Designing a nanobody against Ribonuclease HI

The target is Ribonuclease HI: MSKYIAYTDGGCQNTSVYGEGGSAYLIIHKREVVKTASKGFLYTTSNRMEMLAIISAVCSVPEGSDLIVYSDSKYAINVFSGIWKPKKNRDLIIKYNERVKTLSSVYFRWIKGHNGDKYNELVDSMCTNSINEIVQLHNLPNDRFKKVKVQLSFKFN

The starting nanobody, numbered sequentially along its chain, is: QVQLVESGGGPVEAGGSLRLSCAASGRTFRTFNMAWFRQAPGKEREFLSVLWLNVGITSIADSVKGRFTMSRDPAKITVYLQMNGLKPEDTAVYYCAAPRYNRYTDFRSPSGYNDWGQGTQVTVSS

This is the structural model for those sequences.
């Protein structure tokens, strides 16, 4: 009756000193994409972006719904399923647990990233676009990436 | 900028069918979605359908689901709207639209689209 499917994605430029990341989801109801959303962030992590995408998807469906969530983040799935109990990201865990209580069910399905699934490809494109948007919005410099000392390793080869 | 040109409108009797075409041309082909809207006299533009070109996924408005289908020519930047079981209430100017760049959110709102065709009139008689 109120059955929904979400595809979610989150990511971050781990080598950028600005930590730009993106979080995206889409919602399917009765075989139609009914909602898409994405947002860019600074000073974040991939795990936080994956978790936020799931939370946002849970918040986007009516109370009492049955929801299936597709994610390629074993971290987010295991944390929200209660299998892992990390010290970090407790604020997001609390938010998820509060919101998920309003749904009839939430069921996670892990998917391998870049597996040819069209919905996963769409949400991946949304996530990448939101990162590009936050870079442009803040005029982040092209030389924002952390430098590494690679010359020592090349001398031994 | 992309230029959009609709064609295939015209008069049709109730119960009939039409296929609208929207050809895209211009220097930029980085549009990730294209959409169909319509505007009846005195009303706001109404979302009908969207197609995300990069993945071939479509979504269609509830008001026309089962009657209208959106598709594309895989060899061109051309999208179609197949309209079956037409009713007098479908009388409107039909527009195709595209965002300038990388637009994924708020796909049902006209404000999400930067480039619009001139429109093609569809008139459904009783």
């Amino acid at each position: 009756m109120s059955k929904y499917i979400a595809y979610t994605d989150g990511g971050c430029q781990n080598t950028s000193v600005y930590g730009e990341g993106g979080s995206a989801y889409l919602i399917i109801h009765k075989r139609e994409v009914v909602k898409t959303a994405s947002k860019g962030f600074l000073y974040t992590t991939s795990n936080r972006m994956e978790m936020l995408a799931i939370i946002s998807a849970v918040c986007s469906v009516p109370e009492g719904s049955d929801l299936i969530v597709y994610s390629d983040s074993k971290y987010a799935i295991n944390v929200f399923s209660g299998i892992w109990k990390p010290k970090k990201n407790r604020d997001l865990i609390i938010k998820y647990n509060e919101r998920v209580k309003t749904l009839s069910s939430v069921y996670f399905r892990w998917i391998k990233g870049h597996n040819g699934d069209k919905y996963n490809e769409l949400v991946d494109s949304m996530c990448t676009n939101s990162i590009n948007e936050i870079v442009q919005l803040h005029n982040l410099p092209n030389d924002r990436f952390k430098k590494v000392k690679v010359q020592l390793s090349f001398k031994f080869n | 900028q992309v230029q959009l040109v609709e064609s295939g409108g015209g008069p049709v009797e109730a119960g009939g069918s039409l296929r609208l075409s929207c050809a895209a041309s211009g220097r930029t082909f980085r549009t990730f979605n294209m959409a169909w809207f319509r505007q009846a006299p005195g009303k706001e533009r109404e979302f009908l359908s969207v197609l995300w070109l990069n993945v071939g996924i479509t979504s269609i408005a509830d008001s026309v689901k089962g009657r209208f289908t959106m598709s594309r020519d895989p060899a061109k930047i051309t999208v179609y709207l197949q309209m079956n079981g037409l009713k007098p209430e479908d009388t409107a100017v039909y527009y195709c639209a595209a965002p300038r760049y990388n637009r994924y959110t708020d796909f049902r709102s006209p404000s999400g689209y930067n480039d619009w065709g001139q429109g093609t009139q569809v008139t459904v008689s009783s």

All structures and binding effects here are computed estimates that would need confirming by experiment.

Would you expect the binder edits Tyr101→Phe + Tyr104→Glu to help it engage the target?

Prediction: Yes, they should help, and this design becomes the baseline. Binder Tyr101 has no steady contact, whereas Phe101 grazes target Glu133 and Gln136. Glu104 only brushes target Ser38, giving up the tyrosine's backbone hydrogen bond to target Thr36 and its packing along the helix. Binder Ser59 gains a hydrogen bond to target Glu32, but the contacts do not readily explain the improvement.

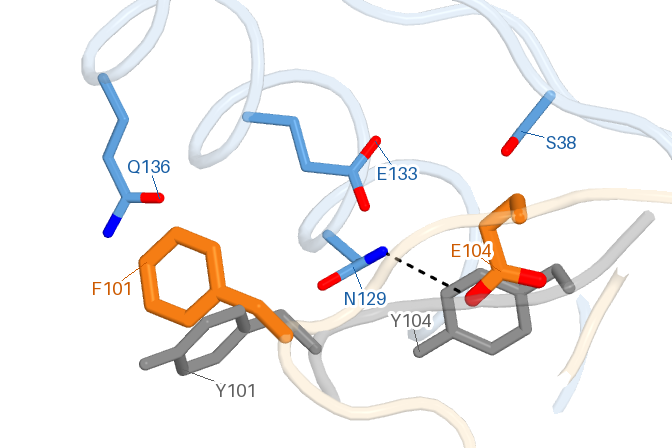
Tyr101→Phe + Tyr104→Glu, with old side chains gray, new ones orange, and target Ser38, Asn129, Glu133 and Gln136 blue. These views use one predicted model apiece and draw its polar contacts as dashes; only those that persist from model to model count as bonds in the text.

What is the expected affinity change for the Arg108→Trp variant?

Prediction: A decrease, so the baseline stays. The arginine only skims target Val33 and Val34, while tryptophan rests against both and against Lys35. However, binder Phe107 loses its packing against target Thr36, suggesting that the bulky ring disturbs its neighbour.

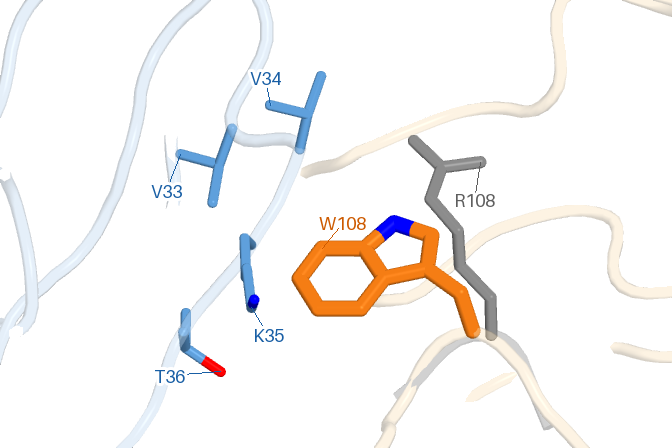
Arg108→Trp beside target Val33, Val34, Lys35 and Thr36.

By your best estimate, does Phe32→Ala + Arg108→Phe strengthen, weaken or preserve binding?

Prediction: It weakens binding greatly, by this estimate. No reliable bound arrangement emerges, so there are no new contacts to inspect. In the baseline, binder Phe32 covers target Leu122, Ser125 and Met126. Alanine would probably leave that largely hydrophobic patch bare, though either edit could be responsible.

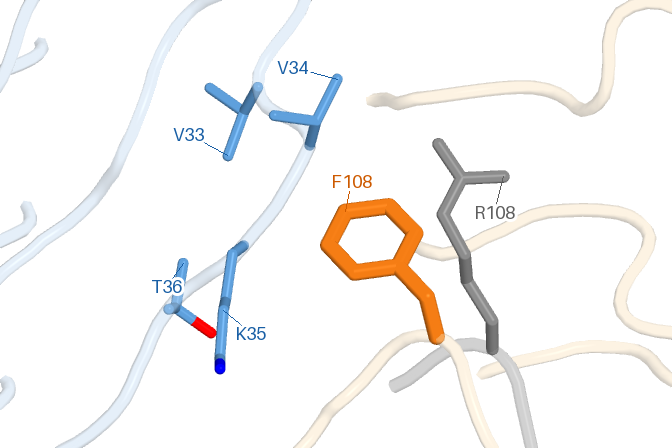
Arg108→Phe with target residues Val33 through Thr36.

Is Ser59→His + Asn102→Gly an upgrade?

Prediction: No, a downgrade. Histidine keeps serine's hydrogen bonds to target Glu32 and the Val33 backbone, but Gly102 trades a backbone hydrogen bond to target Asn129 for glancing contacts. Binder Ile60 and Lys65 also lose contacts with target Glu32. These losses may outweigh the gains, which include a hydrogen bond from binder Arg108 to target Val34.

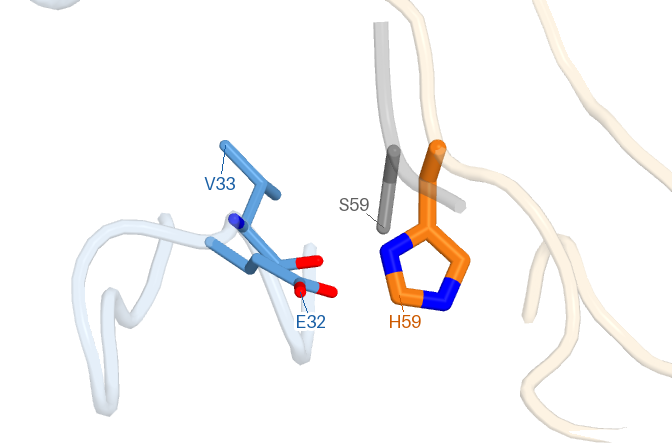
Ser59→His beside target Glu32 and Val33.

Would you expect Trp52→Tyr + Asn54→Asp to help this binder engage the target?

Prediction: No, it should hinder engagement severely, and the binder cannot be placed with confidence. In the baseline, Trp52 bridges target Val33 and Thr36 on the strand and Leu122 on the helix, while Asn54 hydrogen-bonds to target Ser125. A smaller ring may fail to span that gap, and aspartate may be repelled by target Glu121.

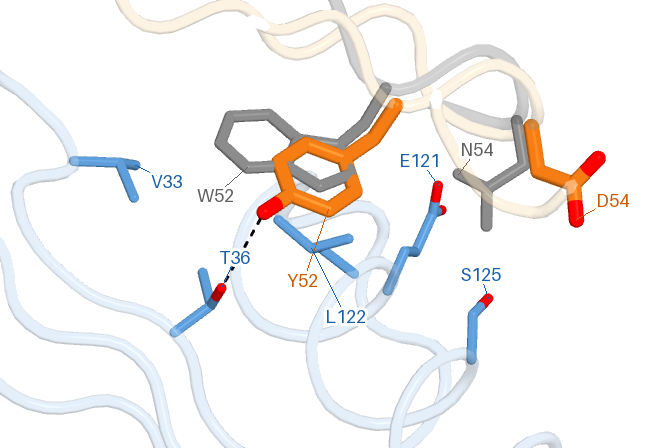
Trp52→Tyr + Asn54→Asp with target Val33, Thr36, Glu121, Leu122 and Ser125.

What affinity change would you expect from Phe101→Arg + Glu104→Tyr?

Prediction: None to speak of, and the baseline is kept. Arg101 loses phenylalanine's faint contacts with target Glu133 and Gln136, while Tyr104 leans on target Met126 instead of grazing Ser38. Binder Phe32 loses its contact with target Ser125. Small gains and losses may cancel, and glutamate at binder position 104 does not appear essential here.

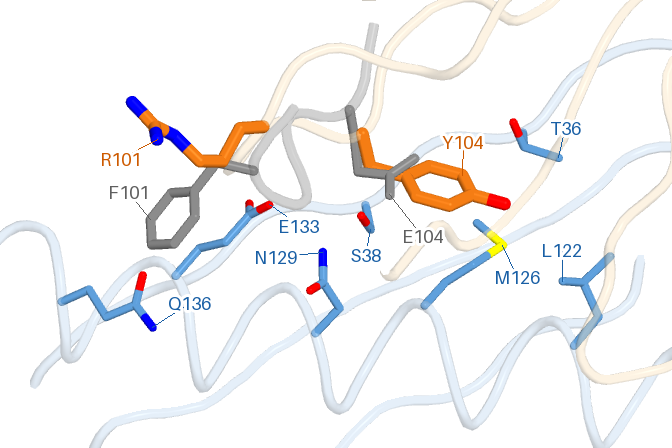
Phe101→Arg + Glu104→Tyr with target residues including Ser38, Met126, Glu133 and Gln136.

Would you estimate that Asn102→Arg + Arg103→Gly strengthens, weakens or preserves binding?

Prediction: It strengthens binding, by this estimate, and both edits join the baseline. The backbone hydrogen bond at binder position 102 moves from target Asn129 to Glu133. Gly103 also bonds through its backbone to that glutamate, which Arg103 only brushes, and binder Glu104 pairs backbone to backbone with target Ser38. Glycine's flexibility may let this loop, CDR3, settle closer, although neither edit is tested alone.

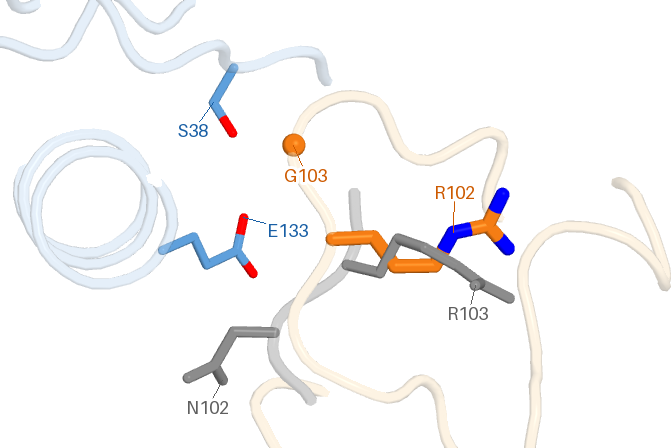
Asn102→Arg + Arg103→Gly near target Ser38 and Glu133, with the old binder overlaid on the new pose.

Is Phe101→Arg + Phe107→Tyr an upgrade?

Prediction: No, a large downgrade. Binder Phe101 now lies against target Glu133, which arginine hardly reaches. Tyr107 adds hydrogen bonds to the backbone of target Val33 and Val34 but gives up phenylalanine's packing against target Thr36, and binder Glu104 loses its backbone pairing. The new hydrogen bonds apparently cannot make up for the altered fit.

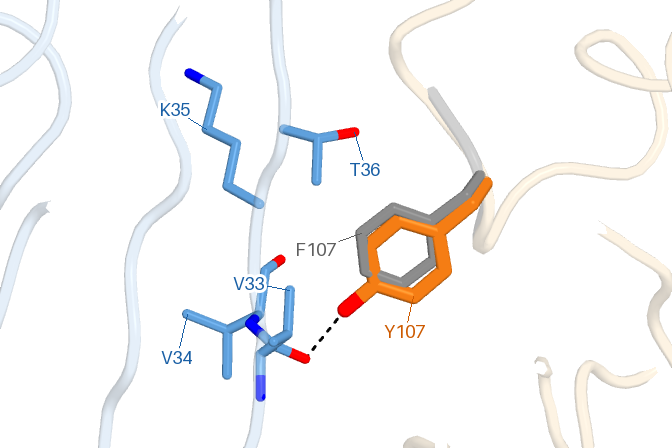
Phe107→Tyr alongside target Val33, Val34, Lys35 and Thr36.

Would you expect Ser111→Asp to help this binder engage the target?

Prediction: Yes, it should help, and it is carried forward. Neither serine nor aspartate makes a lasting target contact here, so the effect is presumably indirect. Binder Gly103 switches its hydrogen bond from target Glu133 to the Ser38 backbone, and binder Glu104 gains a salt bridge with target Lys39, consistent with a shift in how the loop sits.

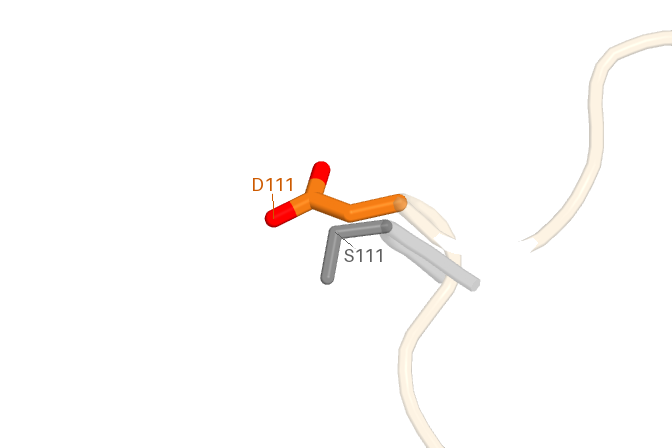
Ser111→Asp, with no target residue close enough to draw.

What is the expected affinity change for Val55→Thr + Ile57→Val?

Prediction: A decrease. Binder position 55 still meets target Glu121 and Leu122, and position 57 still meets target Lys118, Tyr119 and Leu122, but binder Glu104 loses its backbone bond to target Ser38. Threonine adds polarity and valine removes a carbon, so the same partners may get poorer hydrophobic cover.

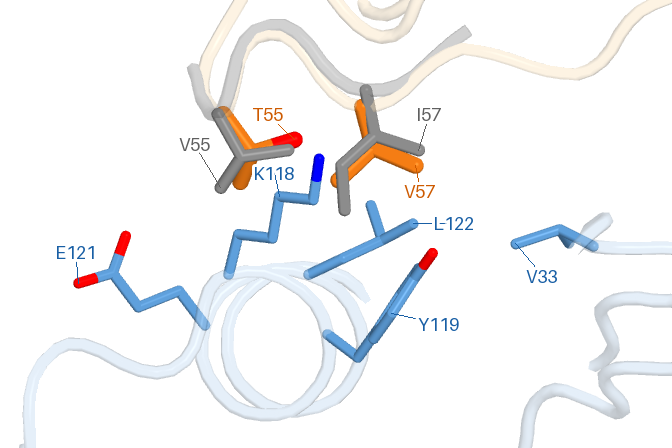
Val55→Thr + Ile57→Val with target Val33, Lys118, Tyr119, Glu121 and Leu122.

By your best estimate, does Val55→Thr + Gly103→Arg strengthen, weaken or preserve binding?

Prediction: It weakens binding sharply, by this estimate. Thr55 retains valine's partners, but Arg103 replaces glycine's backbone bond to target Ser38 with only light contacts. Binder Glu104 loses both its backbone pairing and its salt bridge to target Lys39. A long side chain at 103 plausibly keeps the loop from lying along the strand.

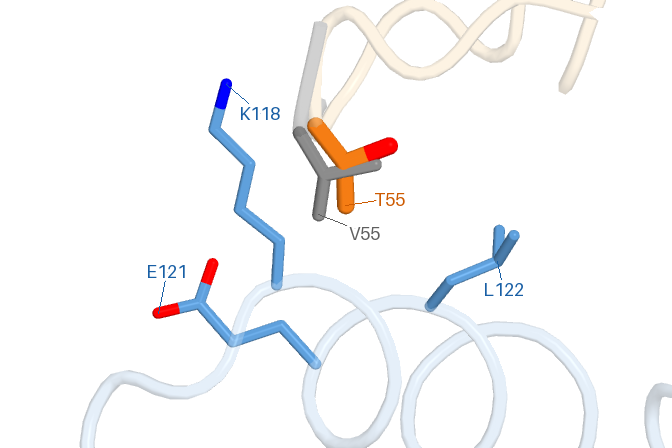
Val55→Thr beside target Lys118, Glu121 and Leu122.

Is Phe32→Ile + Gly103→Pro an upgrade?

Prediction: No, a steep downgrade. Where binder Phe32 sits firmly against target Leu122, Ser125 and Met126, isoleucine merely skims the latter two. Proline restricts the backbone and has no amide hydrogen to donate, which may explain why binder positions 103 and 104 both lose their bonds to target Ser38. The two edits' shares of the damage cannot be separated.

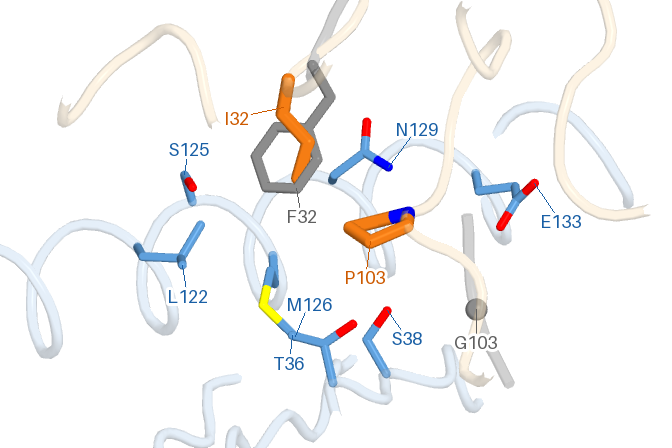
Phe32→Ile + Gly103→Pro with target residues including Ser38, Leu122, Ser125 and Met126.

Would you expect Val55→Leu + Arg108→Trp to help this binder engage the target?

Prediction: No, it should hinder engagement badly, with no dependable model of the complex. In the baseline, binder Val55 nestles against target Glu121 and Leu122, and Arg108 now hydrogen-bonds to the target's Val34 backbone. Tryptophan is already unfavourable alone in an earlier design, and the larger leucine may add crowding at the helix.

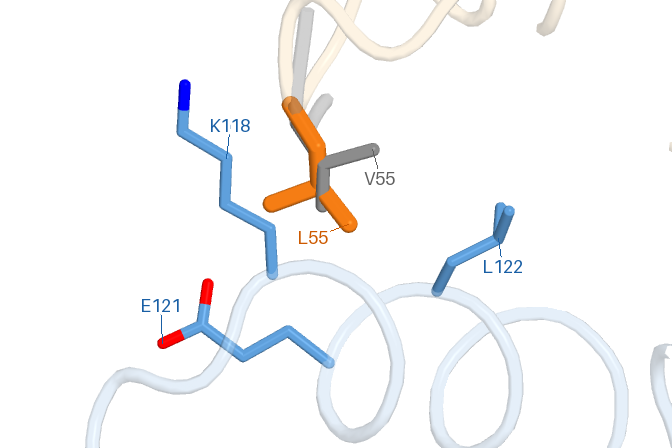
Val55→Leu beside target Lys118, Glu121 and Leu122.

What is the expected affinity change for Val55→Thr alone?

Prediction: A decrease. Contacts with target Glu121 and Leu122 persist, while binder Glu104 again loses its backbone bond to target Ser38. Threonine is nearly valine's shape, with a hydroxyl replacing a methyl, so the site seems to prefer a nonpolar group. This edit could account for the decline seen with Ile57→Val, while the larger fall with Gly103→Arg suggests that arginine carries its own cost.

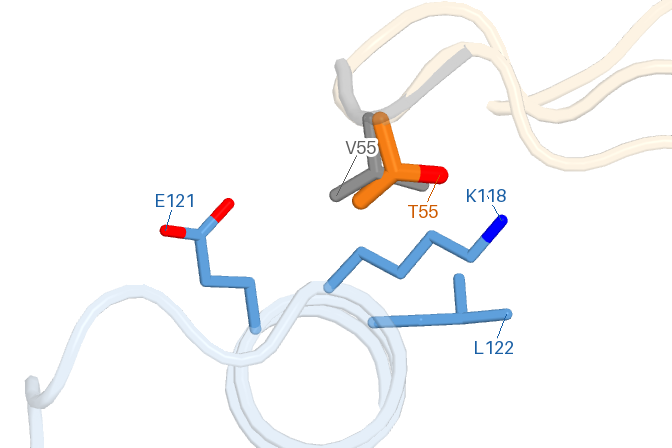
Val55→Thr with target Lys118, Glu121 and Leu122.

Would you estimate that Arg30→Ser + Asn33→Asp strengthens, weakens or preserves binding?

Prediction: It strengthens binding, by this estimate, and becomes the baseline. Binder Arg30 has no stable partner, whereas Ser30 hydrogen-bonds through its backbone to target Asn129. Binder position 33 has no steady contact before or after. Elsewhere, Val55 gains packing against target Lys118 and Phe101 against target Ser130, while binder Ile57, Lys65 and Glu104 each lose a contact. The interface seems to resettle, and neither edit can take sole credit.

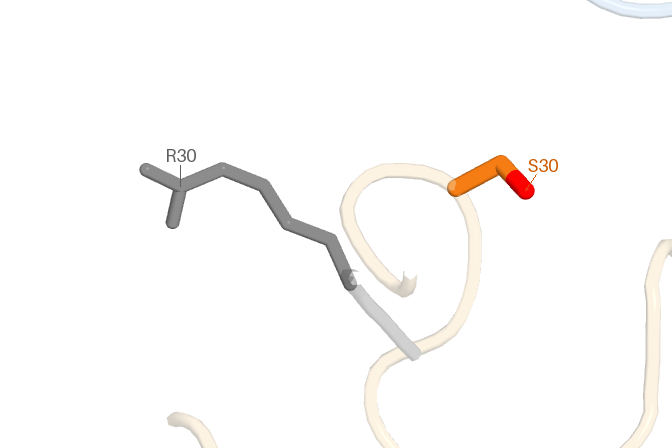
Arg30→Ser, with the old binder overlaid on the new pose and no target residue near enough to draw.

Is Trp52→Ile + Phe101→Gln an upgrade?

Prediction: No, a major downgrade, with no convincing placement on the target. The binder loses the Trp52 ring that rests on target Val33, Thr36 and Leu122, and the Phe101 ring that rests on target Asn129, Ser130 and Glu133. A smaller branched side chain and a flexible polar one probably cannot replace those broad surfaces.

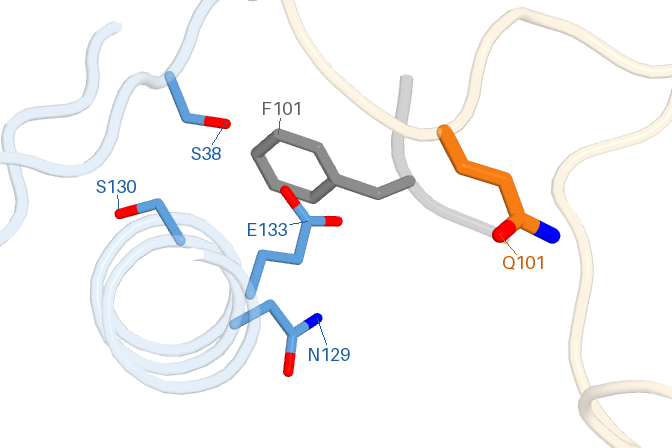
Phe101→Gln with target Ser38, Asn129, Ser130 and Glu133.

Would you expect Phe101→Tyr + Phe107→Asp to help this binder engage the target?

Prediction: No, it should hinder engagement greatly, and no trustworthy complex results. In the baseline, Phe101 lies on the target helix and Phe107 along target Val33 through Thr36. Aspartate would remove that packing and place a charge beside hydrophobic valines, a likely penalty, though the added hydroxyl at 101 may contribute too.

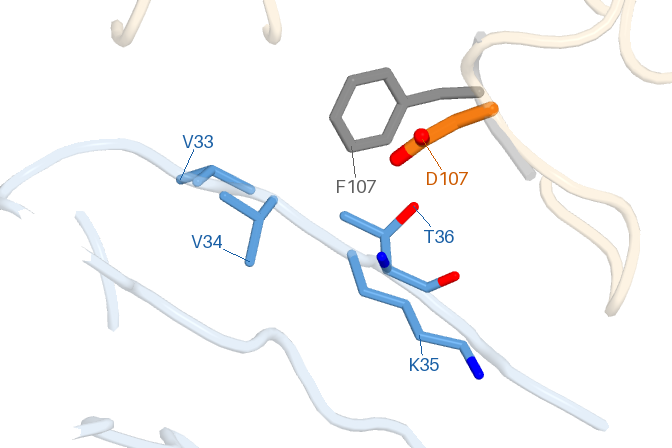
Phe107→Asp near target Val33 through Thr36, with the variant overlaid on the earlier design's pose.

The best design overall carries Arg30→Ser + Asn33→Asp + Tyr101→Phe + Asn102→Arg + Arg103→Gly + Tyr104→Glu + Ser111→Asp. It is predicted to be far better than the starting nanobody, and its interface is modelled with confidence.

Its sequence is: QVQLVESGGGPVEAGGSLRLSCAASGRTFSTFDMAWFRQAPGKEREFLSVLWLNVGITSIADSVKGRFTMSRDPAKITVYLQMNGLKPEDTAVYYCAAPRFRGETDFRSPDGYNDWGQGTQVTVSS

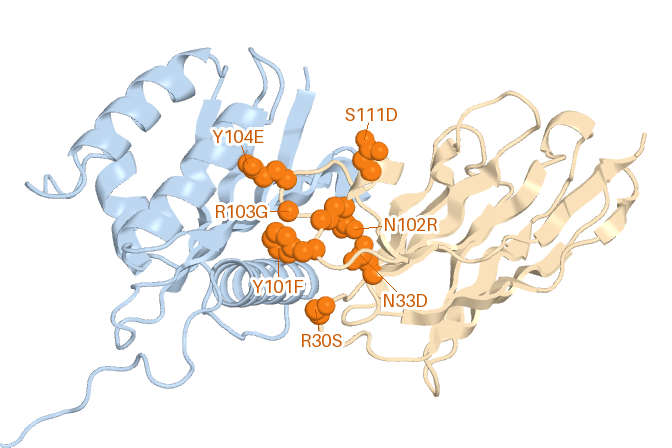
The whole final complex, with the target pale blue, the binder pale orange and side chains that differ from the start as orange spheres.

The predictions favor a binder that covers both the target strand from Glu32 to Lys39 and the helical face from Lys118 to Glu133. Aromatic rings supply much of that cover: binder Phe107 on the strand, Phe32 and Phe101 on the helix, and Trp52 between them. These positions are only edited in pairs, so their individual importance is inferred. Binder Val55 and Ile57 add compact nonpolar packing around target Lys118, with the clearest evidence for valine at 55.

Around this core, the favored polar contacts join binder Ser30 to target Asn129, Asn54 to target Ser125, Lys65 to target Glu32, and Ser59 and Arg108 to the backbone of the target strand. Glycine is preferred at binder position 103, where the backbone pairs with target Ser38, and aspartate at 111 appears to help without touching the target.

The predictions argue against shrinking the aromatic side chains, adding polarity at binder position 55 or 107, putting arginine or proline at 103, or placing a bulky ring at 108. Extra contacts are not enough on their own: both designs that add contacts to the strand while binder position 107 loses its hold on target Thr36 are predicted to bind less well.